Designing an antibody against the S1 domain of polyribonucleotide nucleotidyltransferase

The target is the S1 motif domain of polyribonucleotide nucleotidyltransferase from Thermus thermophilus. Its site spans strands, loops and helical segments, and the binder is an antibody Fv.

Target sequence: GEIYEGTVTRITPFGAFISLFPGTEGLLHISQIAPGRVERVEDHLKVGDVIKVKVHRIDERGKIDLIRP

Starting heavy and light chains: VH: QVQLVQSGAEVKKPGSSVKVSCKASGYTFTYPDVNWVRQAPGQGLEWMGRIVPFLGLTDYNGKFKGRVTITADKSTSTAYMELSSLRSEDTAVYYCAREKIGTFSLDYWGQGTLVTVSS VL: DIVMTQTPLSLPVTPGEPASISCRSSKSLVSSRGNSLLYWYLQKPGQSPQLLIYQASKRASGVPDRFSGSGSGTDFTLKISRVEAEDVGVYYCAQNLEVPMTFGGGTKVEIK

The predicted pose of the binder on its target:
């Protein structure tokens, strides 16, 4: 639930991977990138961007699901 | 080869609940939204809600006043819609449909599940 | 909620002739990218709905080019240039800009 500054490491059609700490990465789903309908991730983010994110959950396999604050 | 296969028809009594399953194959289930749409006999289409399987986040049509619960099981690639406190007007065919990322179209639909609510 | 209004409710057609269906939304359907988030679905007798047109004018995969969509904002049209027997069914417009997603009341196309 804490807010982190993370760096965009990879863009995909379904979202962006965000590095929170070395060795720790989460996925920011396309629905969570900006208010309203987001049609393409690359319209809003690029690799290297530093953005604020919030941990939504960590699933049973340890994958980190991110949202925007 | 995308396919959404729903559970079979059900007959239910007023006041009970029904849970319809929607098993997805032929695509990565986790990322596209799954929507639920129903159709009462002789009537048009009514959107019930949707889920992002990756996040477990849902949006619901407020007309159902909290009677609808949509869930997803990523390990089995299956979405579920549960409708509680059933009434005769809930008799309908219930469809699941995949929402395509970026375009927001419902591009693949399940075969539909008839739920009959009779006293 | 965004109200979707379709006309006509019933459309008897002669095979080989054109058909036109109107859909009007109570609110602009234009996204931040300028696309109209308006969709056309066909439900053939006894079948699930199927996508015909997305984002007002783009044909879904496998949809014949006799189907075309037009319009922007609040006024939209689906045209079938030459109706075939397999085109019978109920056509629905829908918006997916805002929750709840909403559908038009449907237009039943049938051969006369």
């Amino acid at each position: 639930g804490e807010i982190y500054e993370g760096t965009v490491t990879r863009i995909t059609p379904f979202g962006a991977f965000i590095s929170l700490f070395p060795g720790t990465e989460g996925l920011l789903h396309i629905s969570q990138i900006a208010p309203g309908r987001v049609e393409r991730v690359e319209d809003h983010l690029k690799v290297g961007d530093v953005i604020k994110v919030k941990v939504h959950r960590i699933d049973e396999r340890g994958k980190i699901d991110l949202i925007r604050p | 080869q995308v396919q959404l296969v729903q559970s079979g028809a059900e007959v239910k009594k007023p006041g009970s609940s029904v849970k319809v399953s929607c098993k997805a194959s032929g695509y990565t289930f986790t990322y596209p939204d799954v929507n639920w749409v129903r159709q009462a006999p002789g009537q048009g289409l009514e959107w019930m809600g949707r889920i992002v399987p990756f996040l477990g986040l849902t949006d619901y049509n407020g007309k159902f006043k909290g009677r609808v619960t949509i869930t997803a099981d990523k390990s089995t690639s299956t979405a579920y819609m549960e409708l509680s406190s059933l009434r005769s007007e809930d008799t309908a065919v219930y469809y699941c449909a995949r929402e395509k990322i970026g375009t927001f179209s419902l591009d693949y639909w399940g075969q539909g599940t008839l739920v009959t609510v009779s006293s | 909620d965004i109200v979707m209004t379709q006309t006509p409710l019933s459309l008897p057609v002669t095979p080989g002739e054109p058909a036109s269906i109107s859909c009007r939304s109570s609110k602009s359907l234009v996204s931040s990218r300028g696309n109209s988030l308006l969709y056309w679905y066909l439900q053939k007798p006894g079948q699930s709905p199927q996508l015909l047109i997305y984002q007002a004018s783009k044909r879904a995969s496998g949809v014949p080019d006799r189907f075309s969509g037009s319009g922007s904002g609040t006024d939209f049209t689906l045209k079938i240039s030459r109706v075939e027997a397999e085109d019978v069914g109920v056509y629905y417009c829908a918006q997916n800009l805002e929750v709840p997603m909403t559908f038009g009341g449907g237009t039943k196309v049938e051969i006369k």

Numbering is sequential along each chain. The target's site includes Leu27, His29, His56, Arg57, Asp59 and Asp65 in strands, Phe14, Arg37, Val38 and Glu39 in loops, and Ile30, Gln32 and Asp43 in helices. All structures and binding outcomes here are computed rather than measured. Each variant is made from, and compared with, the best design so far, called the parent.

What does light Arg33Asn, in CDR-L1, do to binding?

Prediction: The calculation favors it. The arginine forms a salt bridge with target Asp43 but also sits near the positive target Arg40. Asparagine gives up both while staying against target Glu39, so relief from repulsion may outweigh the lost bridge. This variant becomes the parent.

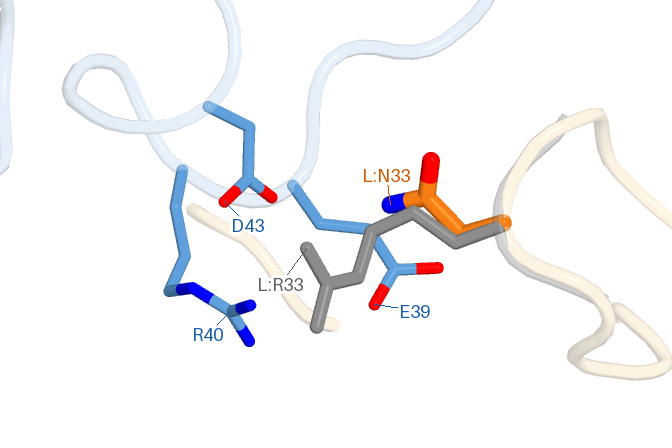
Light Arg33Asn, with the old side chain gray, the new one orange, and target Glu39, Arg40 and Asp43 blue. Only one of the repeated predictions is pictured each time, with dashes for its possible hydrogen bonds; some don't hold up in repeat predictions, and the text doesn't count them.

How does heavy Pro53Phe, in CDR-H2, fare?

Prediction: It is expected to bind worse, and proline stays. The proline only grazes target Arg57, and phenylalanine finds no lasting partner. Heavy Leu55 and Leu57 gain contacts while heavy Tyr31 loses target Leu27, so the cost may be indirect, through altered loop shape.

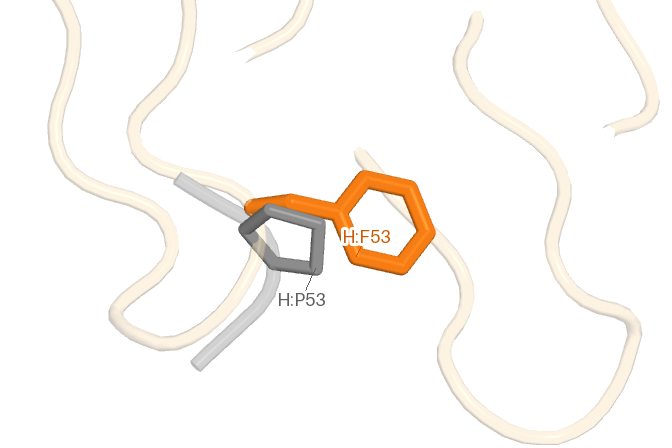
Heavy Pro53Phe, with no target residue near enough to draw.

What happens when heavy Leu55Gly removes a side chain from CDR-H2?

Prediction: The variant is predicted to bind more tightly and becomes the parent. Leucine's contacts with target His29, Gln32 and His56 go, and the backbone hydrogen bond shifts from target His56 to Arg57. Heavy Leu57 now settles against target Gln32 and His56, while heavy Lys74, in the framework, trades proximity to target Arg57 for a salt bridge with target Asp59. Glycine probably lets the loop seat differently.

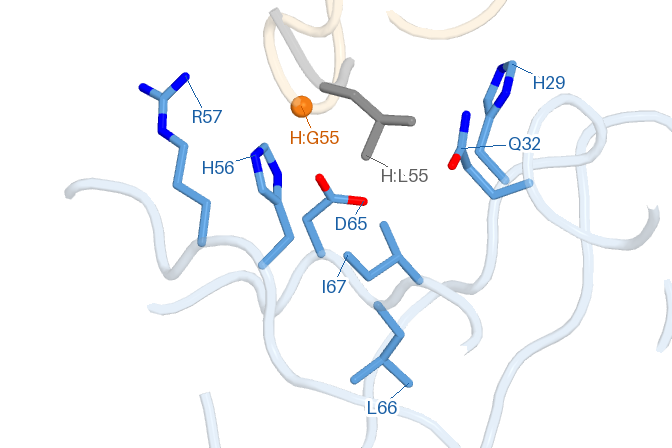
Heavy Leu55Gly among target His29, Gln32, His56 and Arg57.

What about heavy Leu57Asn, in the same loop?

Prediction: It is strongly disfavored by the calculation and is dropped. Leucine rests against target Gln32 and His56, whereas asparagine hardly reaches them. The side chains are similar in size, which suggests that nonpolar surface matters here.

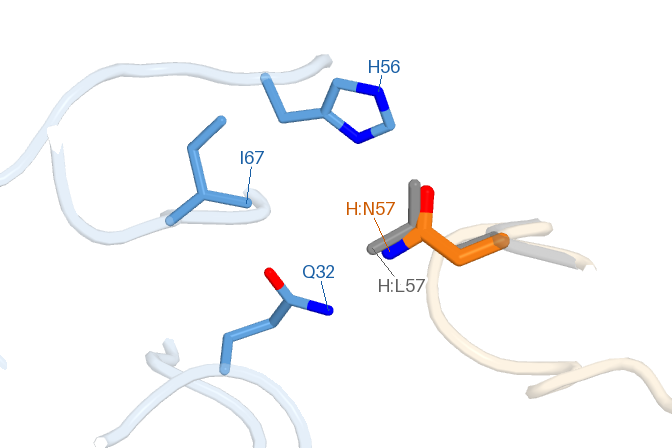
Heavy Leu57Asn beside target Gln32, His56 and Ile67.

How do heavy Gly55Phe/Leu57Val and light Ser31Asn act together?

Prediction: Modelled binding is much weaker, so the parent stands. Phenylalanine replaces glycine's backbone hydrogen bond with contacts to target His29, Gln32, His56 and Ile67, but valine loses leucine's hold, and the heavy Lys74 salt bridge disappears. Light Asn31 hydrogen-bonds to target Glu39 as serine does. Disruption of CDR-H2 is a plausible cause, though no mutation is isolated.

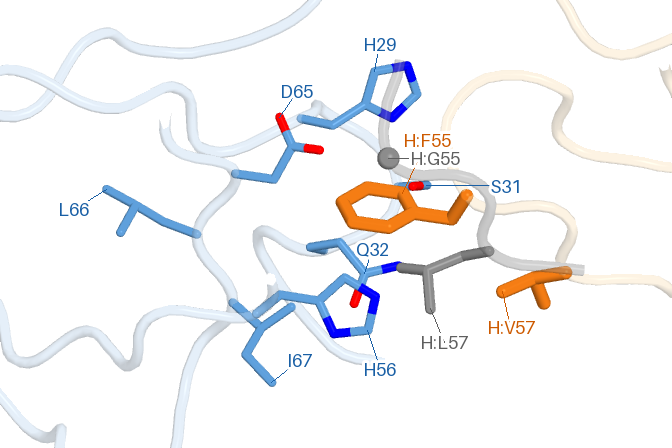
Heavy Gly55Phe/Leu57Val with target His29, Gln32, His56 and Ile67.

What follows from pairing heavy Phe54Leu, in CDR-H2, with light Asn33Ala?

Prediction: The pair is predicted to be harmful and is not kept. Leucine retains target Leu27 and gains His29, but loses phenylalanine's contacts with target Lys63 and Asp65. Alanine still touches target Glu39, though without a polar group. Either change could be responsible.

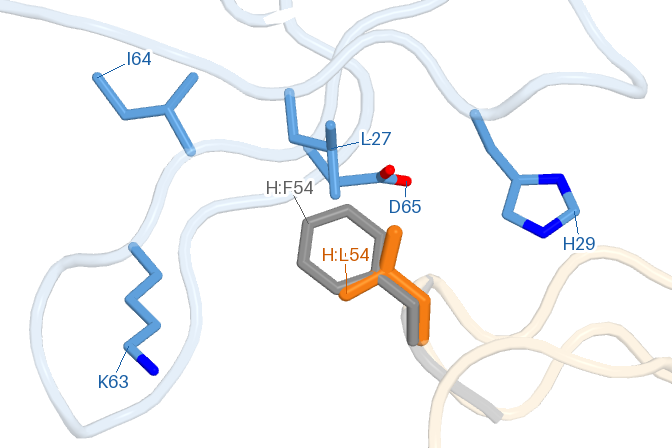
Heavy Phe54Leu with target Leu27, His29, Lys63 and Asp65.

What does an aromatic ring do in heavy Leu57Tyr?

Prediction: It is predicted to be harmless, with no clear gain, so leucine stays. Tyrosine keeps the contacts with target Gln32 and His56, reaches Ile67, and hydrogen-bonds to His56 and Asp65. The new bonds may only repay the cost of taking polar groups out of water.

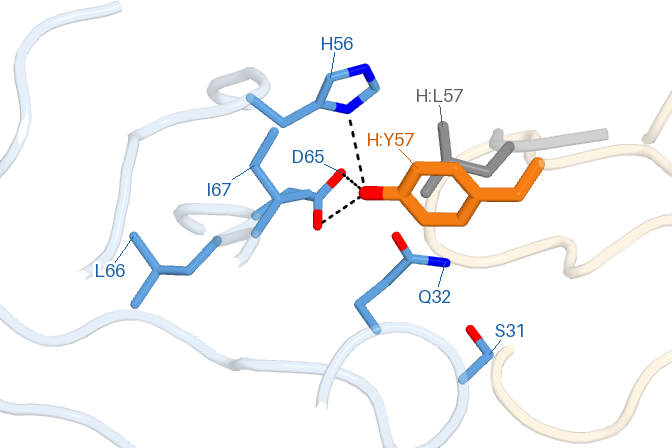
Heavy Leu57Tyr with target Gln32, His56, Asp65 and Ile67.

How does the CDR-H2 pair heavy Phe54Met/Gly56Asp compare with the parent?

Prediction: It is predicted to bind better, and both mutations carry forward. Flexible methionine keeps target Leu27 and Asp65 and exchanges Lys63 for His29. Where glycine only brushes target Arg57, aspartate forms a salt bridge. Heavy Gly55 also gains a backbone hydrogen bond to target His56, and heavy Leu57 reaches target Ile67. The charge pairing is an appealing explanation, but the two mutations cannot be separated.

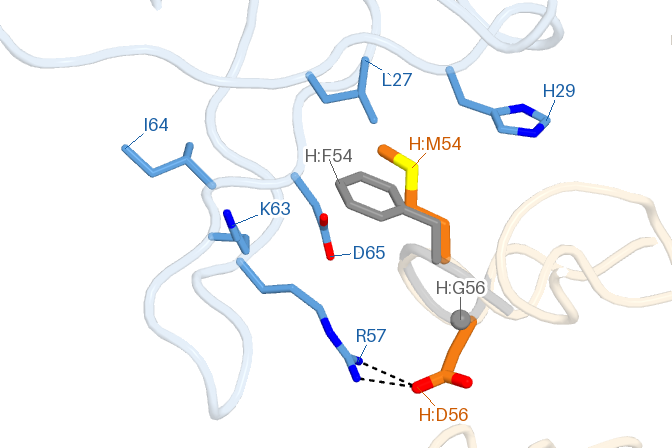
Heavy Phe54Met/Gly56Asp with target Leu27, His29, Arg57 and Asp65.

What comes of heavy Met54Tyr/Gly55Tyr/Phe104Tyr, spanning CDR-H2 and CDR-H3?

Prediction: The calculation strongly disfavors the set, and the parent is unchanged. Heavy Tyr54 keeps methionine's partners and adds hydrogen bonds, heavy Tyr55 spreads over target His29, Gln32 and His56, and heavy Tyr104 bonds to the backbone of target Val38 but leaves Glu39. Meanwhile heavy Leu57 loses target Gln32 and His56, and heavy Val52 loses target His29. As with phenylalanine earlier, bulk at heavy position 55 may displace its neighbors, although the other mutations could contribute.

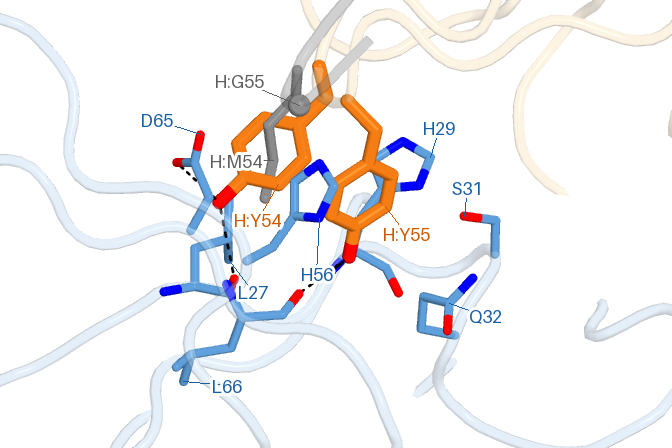
Heavy Met54Tyr/Gly55Tyr with target Leu27, His29, Gln32, His56 and Asp65.

What is the effect of heavy Leu57Ser?

Prediction: The variant is expected to bind far more weakly and is set aside. Leucine lies against target Gln32, His56 and Ile67, but the serine variant cannot be placed reliably, so its contacts are unknown. The outcome echoes asparagine and suggests that a small polar group cannot cover this patch.

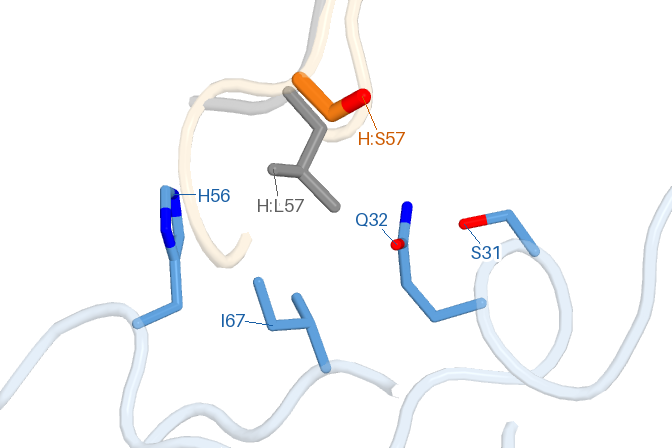
Heavy Leu57Ser near target Gln32, His56 and Ile67.

How does the interface respond to light Asn33Asp?

Prediction: Computed binding is much worse, so asparagine remains. Aspartate keeps the contact with target Glu39 and adds a hydrogen bond to its backbone, but brings negative charge close to target Glu39 and Asp43. Repulsion probably dominates. With target Arg40 also nearby, neither charge tried here does as well as neutral asparagine.

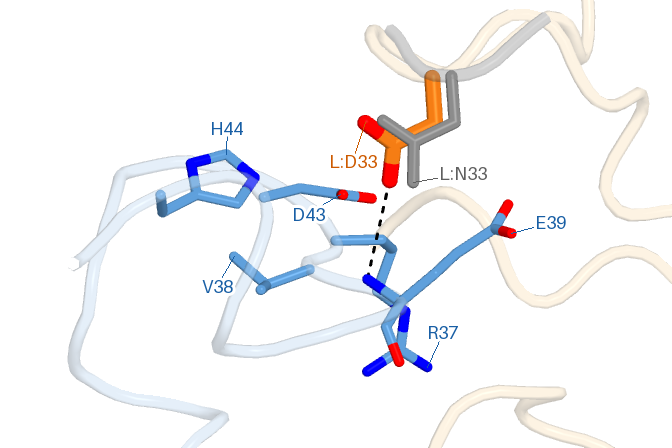
Light Asn33Asp with target Arg37, Val38, Glu39 and Asp43.

Does heavy Asp33Ala, in CDR-H1, change anything?

Prediction: The calculation finds it about neutral, and the parent is retained. Aspartate only skims target His29, and alanine makes no persistent contact, consistent with a side chain that contributes little.

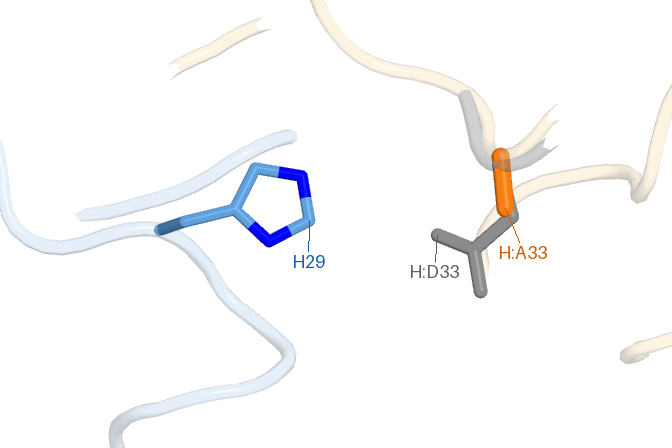
Heavy Asp33Ala beside target His29.

Where does light Leu37Arg, in CDR-L1, lead?

Prediction: It is predicted to be very harmful and is discarded. Leucine lies against target Arg37, which the new arginine scarcely meets, and light Asn96 loses its backbone hydrogen bond to that residue. A new salt bridge from heavy Asp33 to target Arg37 does not compensate. The target's arginine seems to prefer a nonpolar neighbor here.

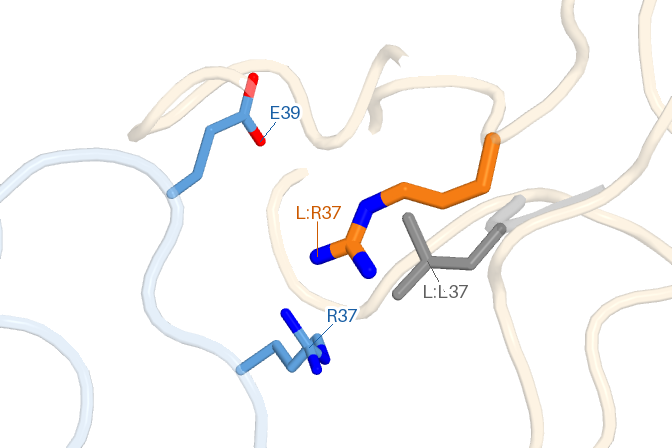
Light Leu37Arg with target Arg37 and Glu39.

What does heavy Gly102Arg bring to CDR-H3?

Prediction: It is disfavored by the calculation, and glycine stays. Glycine has only a glancing contact with target Glu39. Arginine forms a salt bridge with target Glu42 but also presses against target Arg40, and that like charge may cost more than the bridge returns.

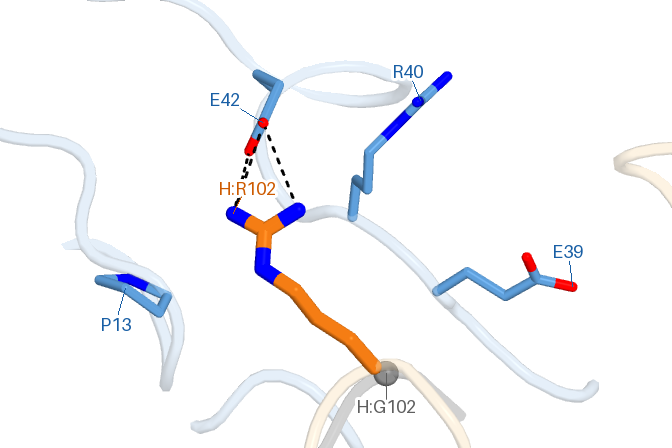
Heavy Gly102Arg with target Pro13, Glu39, Arg40 and Glu42.

How do heavy Asp33Ala/Phe104Tyr and light Asn33Ser fare together?

Prediction: The combination is predicted to be helpful and is kept. Tyrosine preserves phenylalanine's contacts with target Arg37, Val38 and Glu39 and adds a hydrogen bond to the Val38 backbone. Serine hydrogen-bonds to target Glu39, which asparagine simply touches. Alanine again has no stable partner, and heavy Glu99 loses its salt bridge with target Arg37. Since heavy Asp33Ala alone is neutral, the new hydroxyl groups are plausible contributors, but neither is tested alone.

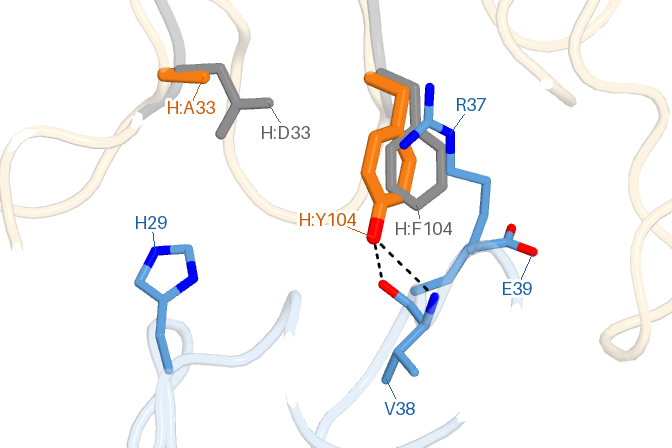
Heavy Asp33Ala/Phe104Tyr with target His29, Arg37, Val38 and Glu39.

This variant is the best overall. It carries heavy Asp33Ala/Phe54Met/Leu55Gly/Gly56Asp/Phe104Tyr and light Arg33Ser relative to the start, and is predicted to bind far better than that design, with a confidently modelled interface.

Final sequence: VH: QVQLVQSGAEVKKPGSSVKVSCKASGYTFTYPAVNWVRQAPGQGLEWMGRIVPMGDLTDYNGKFKGRVTITADKSTSTAYMELSSLRSEDTAVYYCAREKIGTYSLDYWGQGTLVTVSS VL: DIVMTQTPLSLPVTPGEPASISCRSSKSLVSSSGNSLLYWYLQKPGQSPQLLIYQASKRASGVPDRFSGSGSGTDFTLKISRVEAEDVGVYYCAQNLEVPMTFGGGTKVEIK

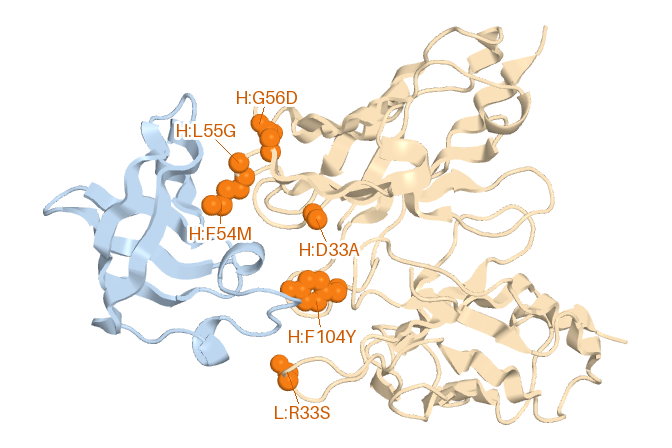
The final complex, with the target pale blue, the binder pale orange, and side chains that differ from the start as orange spheres.

Along the target's strands, the predictions favor a CDR-H2 with glycine at heavy 55 and a sizable hydrophobic or aromatic side chain, leucine or tyrosine, at heavy 57 against target Gln32 and His56. They favor heavy Met54 and Asp56 as a pair, covering target Leu27 and His29 and bridging to target Arg57. Heavy Tyr31 and Ile101 cover target Phe14, though neither is varied.

Around target Arg37 and Glu39, the predictions favor uncharged partners: leucine at light 37, an aromatic ring at heavy 104, and small hydrogen-bonding side chains such as light Ser31, Ser33 and Asn35. They disfavor small polar residues at heavy 57, phenylalanine at heavy 53, charge at light 33, and arginine at light 37 or heavy 102. Bulk at heavy 55 also appears best avoided, as extra contacts seem to offer little when they displace a neighbor or bring like charges together.